# Reading a minibinder interface on a YtkA-like protein

The target is a YtkA-like domain-containing protein, and the sequence used here may cover just one domain of it.

Target sequence: MVKNFLFLSIASLMVLSACSTEEKTSDCSNTLVPIEIDSGYDLSEPKPNEEVNFSTTITHEGLPVETANQVEFEIWEHGNKEYHHLIEAPKAEPGVYQLDWTFEEDGVYYIYYHVTACNMHRMEKEMVIIGDVDVDAIISNPDTVNLEMGNIEHNNKKRDHSSH

Starting minibinder, 70 residues: MSEKEYVKKLYEKGKKIFKEFGMELKKVEKIGDSYWFFFEHNGNPQAFIFSSRDKDELFLRLKAYAKELQ

Here is the predicted structure of the unmutated complex.
């Protein structure tokens, strides 16, 4: 029963050293392995005028990608073909990009998480239900799938909606 | 339509879209729940990855992205 305290002390020092050492991030060098994104938001039942934190976490080979080339969140209401909000999402920490957003009305909304990292572009879409709505009734009319390519390109501007 | 046939159609149409904007599509592959478009831009290999859940929007989004890159 000798030296269990020594091992514990050494382990504590190694943990402190690991915490003081920079965490490893992907160098993006393996172009045959895809980036992974893990996206979502913090409220299970968001209401109008509540701030929602949207987040995406970007990894490559299980390591965070230190800095993405670009991260933008595209937000729109179901059926709105004229205007999608396209907002640059700030970096919160290595590989983590977040945006606070507030919806003003009950409805069915969508977010697209647009990520470019490691020379890979990935998009993931999520439905966001705000308040008390009959979702099935709303989505029985398809989301507007206007095939005019220019409409989306004209609406792909950086905007800051969080500043009333 | 089989998934293999659909991927071949994605490649054929995607190749035309990328060429329109000065790029070269090399391969299309379904990996997990996503379609992967491997292309070259200014001599650099890149990939466009799109969820099969949203495939009605795929070419709209692909064309918008390729135009932005050109």
């Amino acid at each position: 029963m000798v030296k269990n305290f020594l091992f514990l002390s050494i382990a504590s020092l190694m943990v402190l050293s690991a915490c003081s050492t920079e965490e490893k991030t992907s160098d993006c060098s393996n172009t045959l392995v895809p980036i992974e994104i893990d996206s979502g938001y913090d409220l299970s039942e968001p209401k109008p005028n509540e701030e929602v934190n949207f987040s995406t976490t970007i990894t490559h080979e299980g390591l965070p990608v230190e800095t993405a080339n670009q991260v933008e969140f595209e937000i729109w209401e179901h059926g709105n073909k004229e205007y999608h909000h396209l907002i640059e999402a700030p970096k919160a920490e290595p590989g983590v990009y977040q945006l606070d957003w507030t919806f003003e009305e009950d409805g069915v909304y969508y977010i697209y998480y647009h990520v470019t990292a490691c020379n890979m572009h990935r998009m993931e879409k999520e439905m966001v239900i705000i308040g008390d709505v009959d979702v099935d009734a709303i989505i029985s009319n398809p989301d507007t799938v206007n095939l005019e390519m220019g409409n989306i390109e004209h609406n792909n501007k950086k905007r800051d909606h969080s500043s009333h | 339509m089989s998934e293999k046939e659909y991927v071949k159609k994605l490649y054929e149409k995607g190749k035309k879209i990328f060429k329109e904007f000065g790029m070269e599509l090399k391969k299309v592959e379904k990996i997990g729940d996503s379609y992967w478009f491997f292309f070259e831009h200014n001599g650099n290999p890149q990939a466009f990855i799109f969820s099969s859940r949203d495939k009605d929007e795929l070419f709209l989004r692909l064309k918008a992205y390729a135009k932005e890159l050109q």

The site centres on a target strand running from M120 to K125, with strand residues E74 and Y112 nearby and loops around P34 and L147. The binder pairs its third strand with this strand and lays its second helix alongside.

All structures here are predicted, and the binding verdicts are computed from them rather than measured. Each mutant is built on and compared with the current lead, the best design so far.

## 1. I49R

Here's what I49R does to this binder: it sharply lowers predicted affinity. Binder I49, in the third strand, makes backbone hydrogen bonds with target H121 and M123 and rests against target R122. The mutant cannot be placed reliably, so its contacts are unknown. Plausibly, a positive charge is unwelcome beside R122, and the strand misses its beta-branched isoleucine.

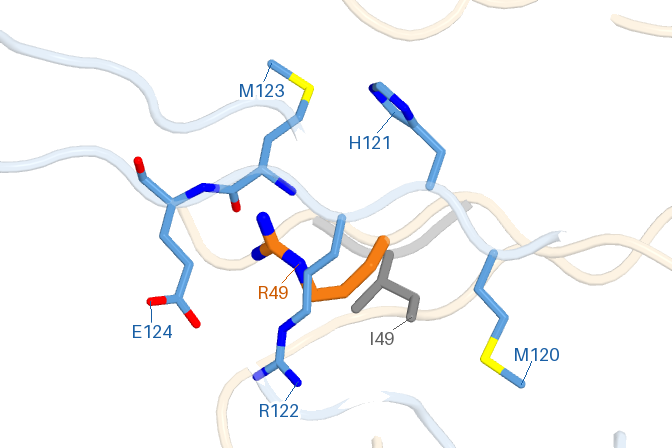
I49R laid onto the earlier design's pose, with the old side chain gray, the new one orange and target residues M120 to E124 blue. Each close-up shows one of several predicted models, with close polar atoms joined by dashes; some don't hold up in repeat predictions, and the text doesn't count them.

## 2. D33N

Mutant D33N behaves in the prediction as a binder equivalent to the current lead. Neither side chain at this binder loop position holds a target contact, which probably explains the tolerance. Binder F50 and D54 lose touch with target Y112 and K125, at no evident cost. The swap is not kept.

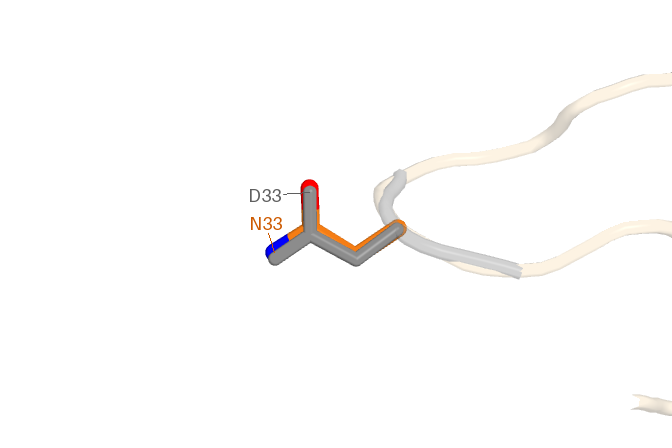
D33N, with the old binder laid onto the new pose and no target residue near enough to draw.

## 3. K67T

Swapped into the current lead, K67T leaves modelled binding about the same. Binder K67, in the second helix, forms a salt bridge with target E153, whereas threonine makes no lasting contact. Surface salt bridges often contribute little because water competes for both charges, and that may apply here. The lead keeps K67.

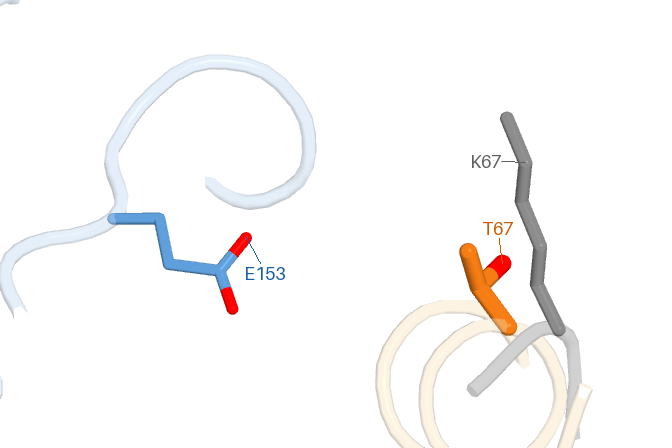
K67T beside target E153.

## 4. P45T, R61W and Y65S

Together, P45T, R61W and Y65S lower predicted affinity. In the binder helix, R61 pairs with target E74 and lies against target Y112 and M123, which tryptophan only brushes. Serine gives up the packing of binder Y65 against target H121, while binder strand position 45 grazes target N119 either way. The binder shifts, and its Q46 and L69 pick up H121. Looser helix packing is a likely cause, but no single swap is isolated.

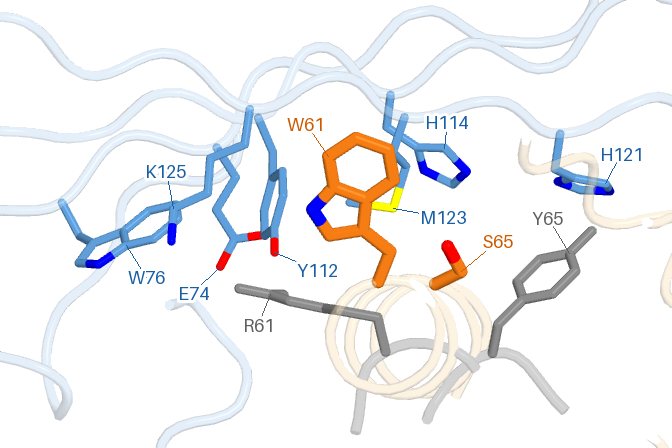
R61W and Y65S among target residues including E74, Y112, H121 and M123.

## 5. D54M, E57R and R61Q

The mutant with D54M, E57R and R61Q is modelled as a severely compromised binder. In the lead, binder loop residue D54 touches target K125, while helix residues E57 and R61 form salt bridges with target K125 and E74. No dependable bound arrangement emerges for the mutant. Removing both acids near K125 and adding an arginine probably spoils the charge match.

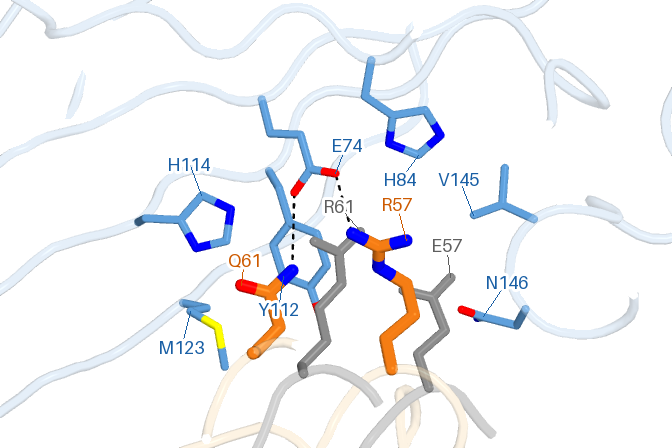
R61Q and E57R with target residues including E74, Y112, M123 and V145.

## 6. S34A and F48M

Introduced into the current lead, S34A and F48M impair predicted binding. Binder F48, in the third strand, spans target H121 and M123, but methionine retains only H121. Binder F50, D54 and R61 also lose packing, and S34, in the second strand, gives up a faint touch on target R122. Thinner coverage around M123 may explain the decline.

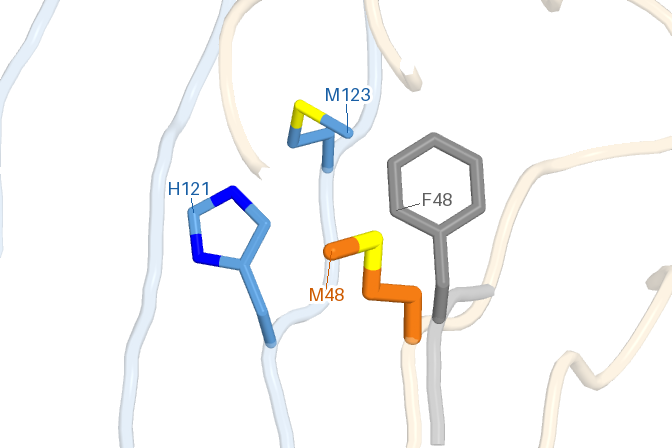
F48M beside target H121 and M123.

## 7. Q46E and I49Y

Here's what Q46E and I49Y do to the binder: they lower its computed affinity. Both sit in the third strand, where position 46 meets target N119 before and after. Binder Y49 still leans on target R122 and bonds to the H121 backbone, but loses the backbone bond to target M123. The bulky ring may loosen this end of the strand pairing, though the new acid could also contribute.

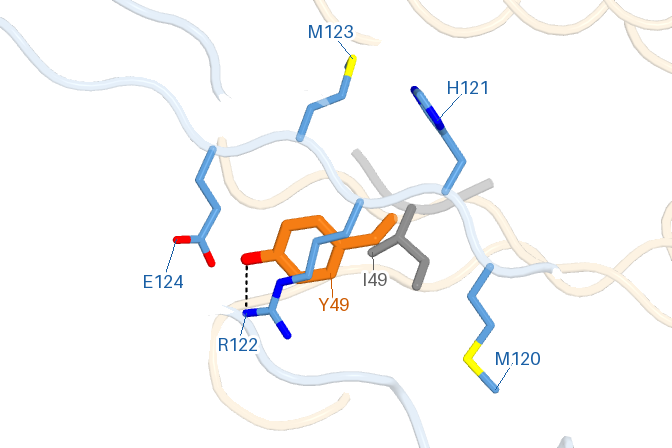
I49Y along target residues M120 to E124.

## 8. F48L and A64Q

The F48L and A64Q mutant is predicted to bind about as well as the current lead, and is not kept. Binder L48 reaches both target H121 and M123, suggesting that an aromatic ring is not essential. Binder helix position 64 trades a glancing contact with target M149 for one with L147. As the pose shifts, binder F39 and Q46 engage H121 while Y65 lets go, so compensation is possible.

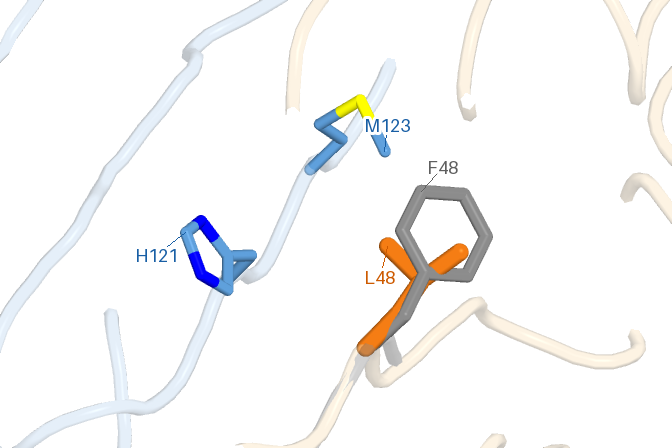
F48L beside target H121 and M123.

## 9. R61E

Placed in the current lead, R61E does not appreciably alter predicted binding. The salt bridge to target E74 becomes a close approach of like charges, yet binder E61 still lies against target Y112 and M123. The pose adjusts, and binder E57 gains a hydrogen bond to Y112 as F50 leaves that ring. The bridge therefore seems dispensable when neighbours can rearrange. R61 stays.

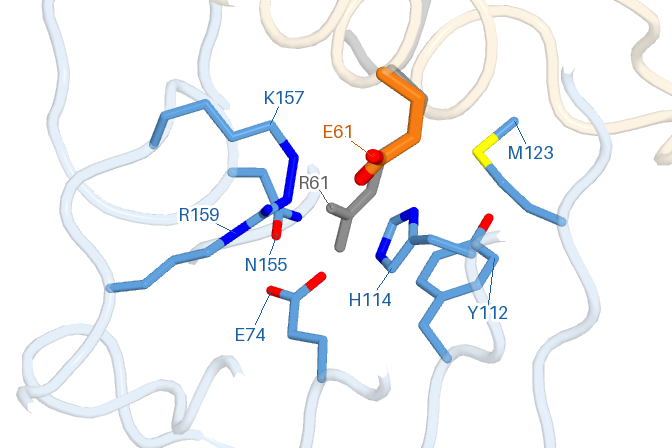
R61E with target residues including E74, Y112, M123 and R159.

## 10. F48D and F59L

Combining F48D and F59L greatly lowers expected affinity. Binder helix position 59 has no stable target contact in either form. Binder D48 hydrogen-bonds to the target H121 backbone but abandons M123. The pose moves, and binder A47 loses its backbone bonds to target N119 and H121. A charge probably suits this hydrophobic contact poorly, although F59L might also disturb the binder's own fold.

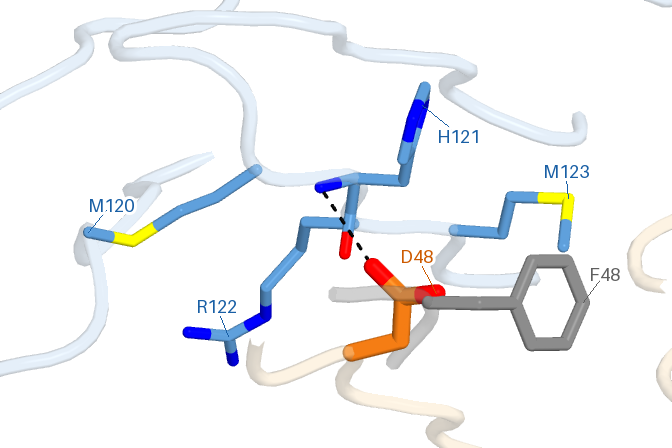
F48D along target residues M120 to M123.

## 11. N44E and A64I

The mutant with N44E and A64I behaves as an improved binder in the prediction. Binder A64 only skims target M149, whereas isoleucine reaches from the helix to pack against target I152. Binder E44, in the third strand, just grazes target N119. Elsewhere, binder W36 gains target V33 and M120, and E57 hydrogen-bonds to target Y112. Added hydrophobic contact is a reasonable explanation, though the credit cannot be divided. Both swaps enter the current lead.

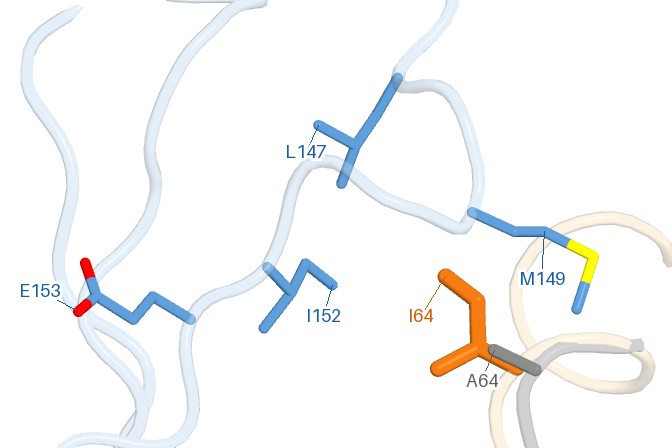
A64I with target L147, M149, I152 and E153.

## 12. I31H, Q46K and K63R

Swapped into the current lead, I31H, Q46K and K63R boost modelled binding. The contacts do not explain why. Binder position 31, in the first strand, holds no target contact before or after, and K46 meets target N119 as glutamine does. In the helix, binder R63 loses the lysine's contact with target M149. All three swaps are carried forward.

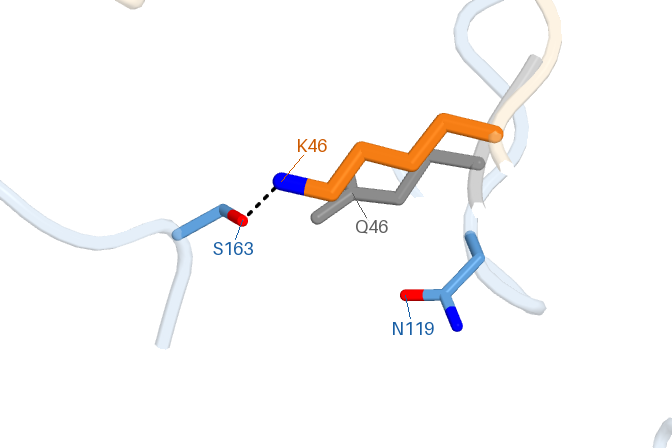
Q46K with target N119 and S163.

## 13. E57Q, L60Q and R61E

Here's what E57Q, L60Q and R61E do together: they cut predicted affinity steeply. On the binder helix, Q57 loses the salt bridge to target K125 and the hydrogen bond to target Y112. Binder Q60 keeps target L147 but not V145. Binder E61 finds target R159, yet leaves Y112 and sits near acidic target E74. Since R61E alone is tolerated in an earlier lead, the other swaps or the combination are more likely responsible.

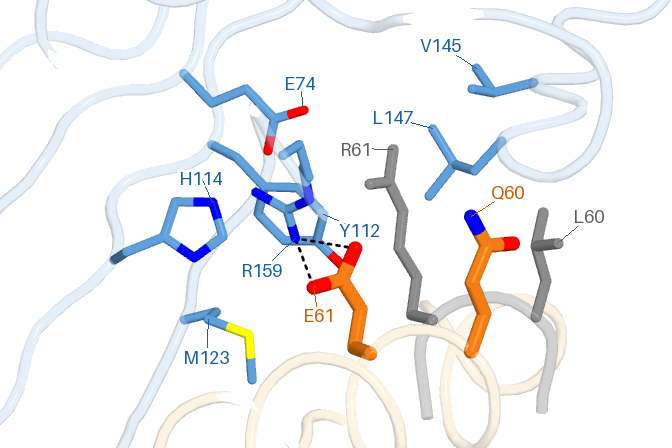
R61E and L60Q with target residues including E74, Y112, L147 and R159.

## 14. L60E

Mutant L60E is computed to be roughly equivalent to the current lead. Binder L60 touches target V145 and L147, and glutamate retains V145, perhaps packing with its carbon stem while its charge faces water. This tolerance points toward position 57 as a contributor to the previous result, without proving it. The lead keeps L60.

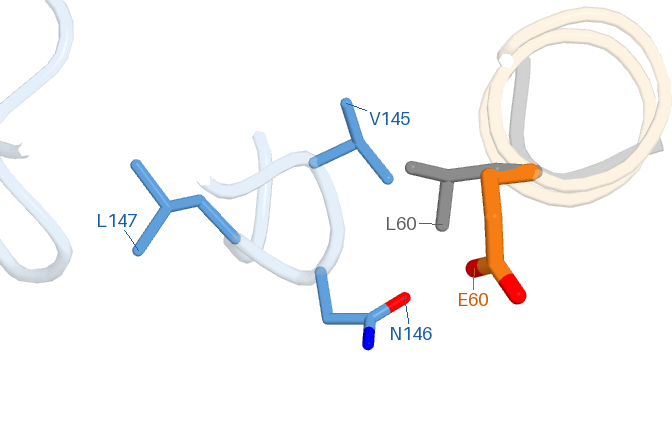
L60E beside target V145, N146 and L147.

## 15. W36Q

Introduced into the current lead, W36Q strengthens predicted binding. In the binder's second strand, both side chains rest against target P34. With glutamine, binder H31 also reaches P34, I49 regains its backbone bond to target M123, and F50 meets target Y112 again. Removing the large ring may let the sheet settle more closely. This mutant becomes the current lead.

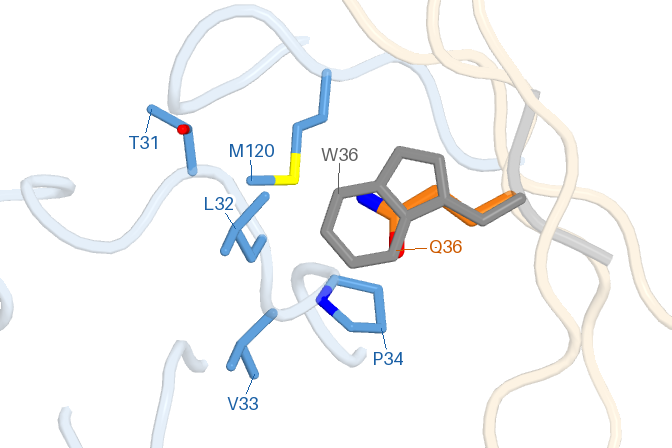
W36Q with target residues T31 to P34 and M120.

## 16. H31I, Q36W and E68K

The swaps H31I, Q36W and E68K sharply reduce modelled affinity. Binder W36 touches target V33, P34 and M120, and helix residue K68 gains a hydrogen bond to target Q70 and a salt bridge to target E72. However, binder I31 loses P34, A47 loses M120, and the I49 and F50 contacts just regained disappear. This fits the idea that seating of the paired strand outweighs peripheral gains, though the swaps are not separated here.

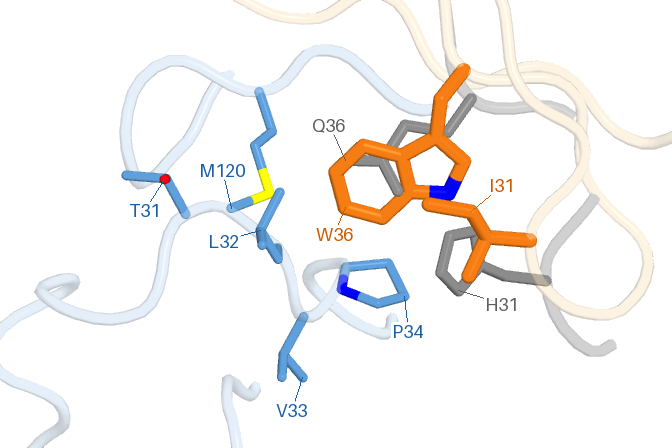
Q36W and H31I with target residues T31 to P34 and M120.

## 17. A47F and Y65K

The A47F and Y65K mutant is predicted to be a much weaker binder. Binder F47 keeps the strand's backbone bonds and its contact with target M120, and adds target T31. On the helix, binder K65 touches target H121 and M123. Meanwhile binder Q36, F38 and F48 lose target P34, L32 and M123, respectively. The new ring may wedge the sheet away from the target loop, but losing the tyrosine could matter too.

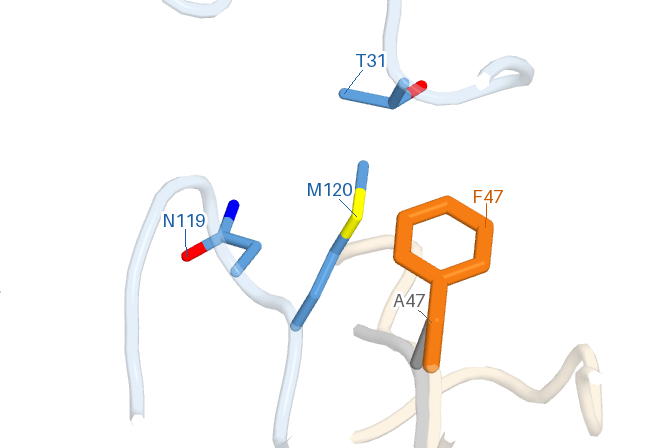
A47F with target T31, N119 and M120.

## 18. E57R and L60F

Swapped into the current lead, E57R and L60F severely impair computed binding. Binder R57 gives up target Y112 and K125 and merely skirts target residues D143 to V145. Binder F60 keeps target L147 and adds I152, but I49, F50 and D54 each lose a contact. Charge reversal beside K125 is a plausible cause, with crowding by phenylalanine not excluded.

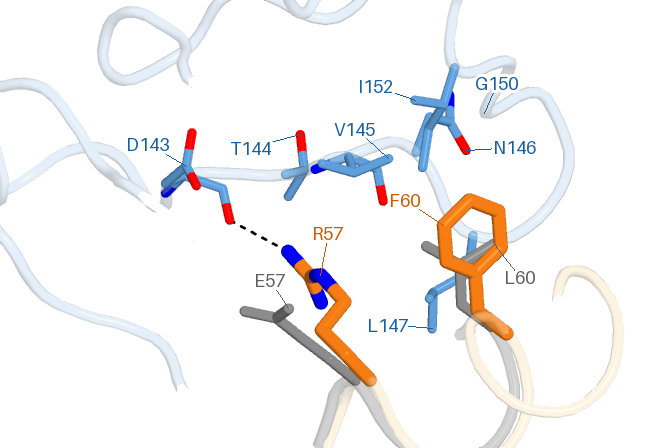
L60F and E57R with target residues including D143, V145, L147 and I152.

## The best design and what this target wants

The best design is mutant 15, which carries I31H, W36Q, N44E, Q46K, K63R and A64I. It is predicted to bind far better than the start, and its interface is modelled with confidence.

Final sequence: MSEKEYVKKLYEKGKKIFKEFGMELKKVEKHGDSYQFFFEHNGEPKAFIFSSRDKDELFLRLRIYAKELQ

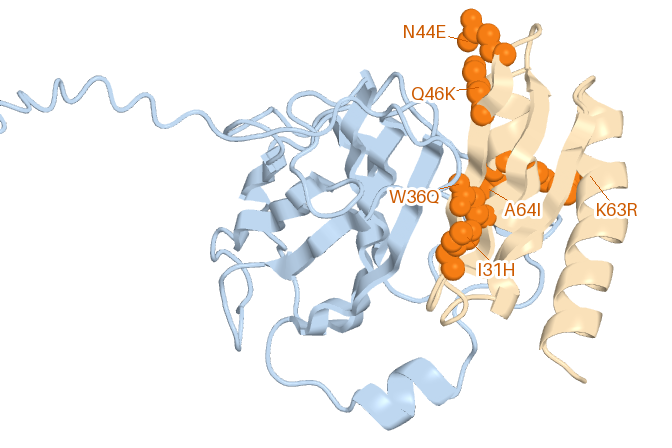
The whole final complex, with the target pale blue, the binder pale orange and side chains that differ from the start as orange spheres.

The predictions favor a binder strand whose positions 47 and 49 pair with the target backbone at N119, H121 and M123. The preferred pattern is a small residue at 47, a hydrophobic one at 48 that covers target H121 and M123 (phenylalanine, or perhaps leucine), and isoleucine at 49. Binder F50 and Y65 extend that packing. Beside target P34, binder position 36 does better with glutamine than tryptophan.

On the binder helix, the predictions favor keeping glutamate at 57, facing target K125 and Y112. Isoleucine at 64 accompanies a gain, as do H31, E44, K46 and R63, but none is tested alone. Positions 60, 61 and 67 each tolerate the single swap tried.

The changes to avoid in the binder are arginine at 49 and, judging from combined swaps, large rings at 47 or 49, an acid at 48, and loss of the acid at 57. In these models, extra contacts at the rim do not make up for a poorly seated central strand.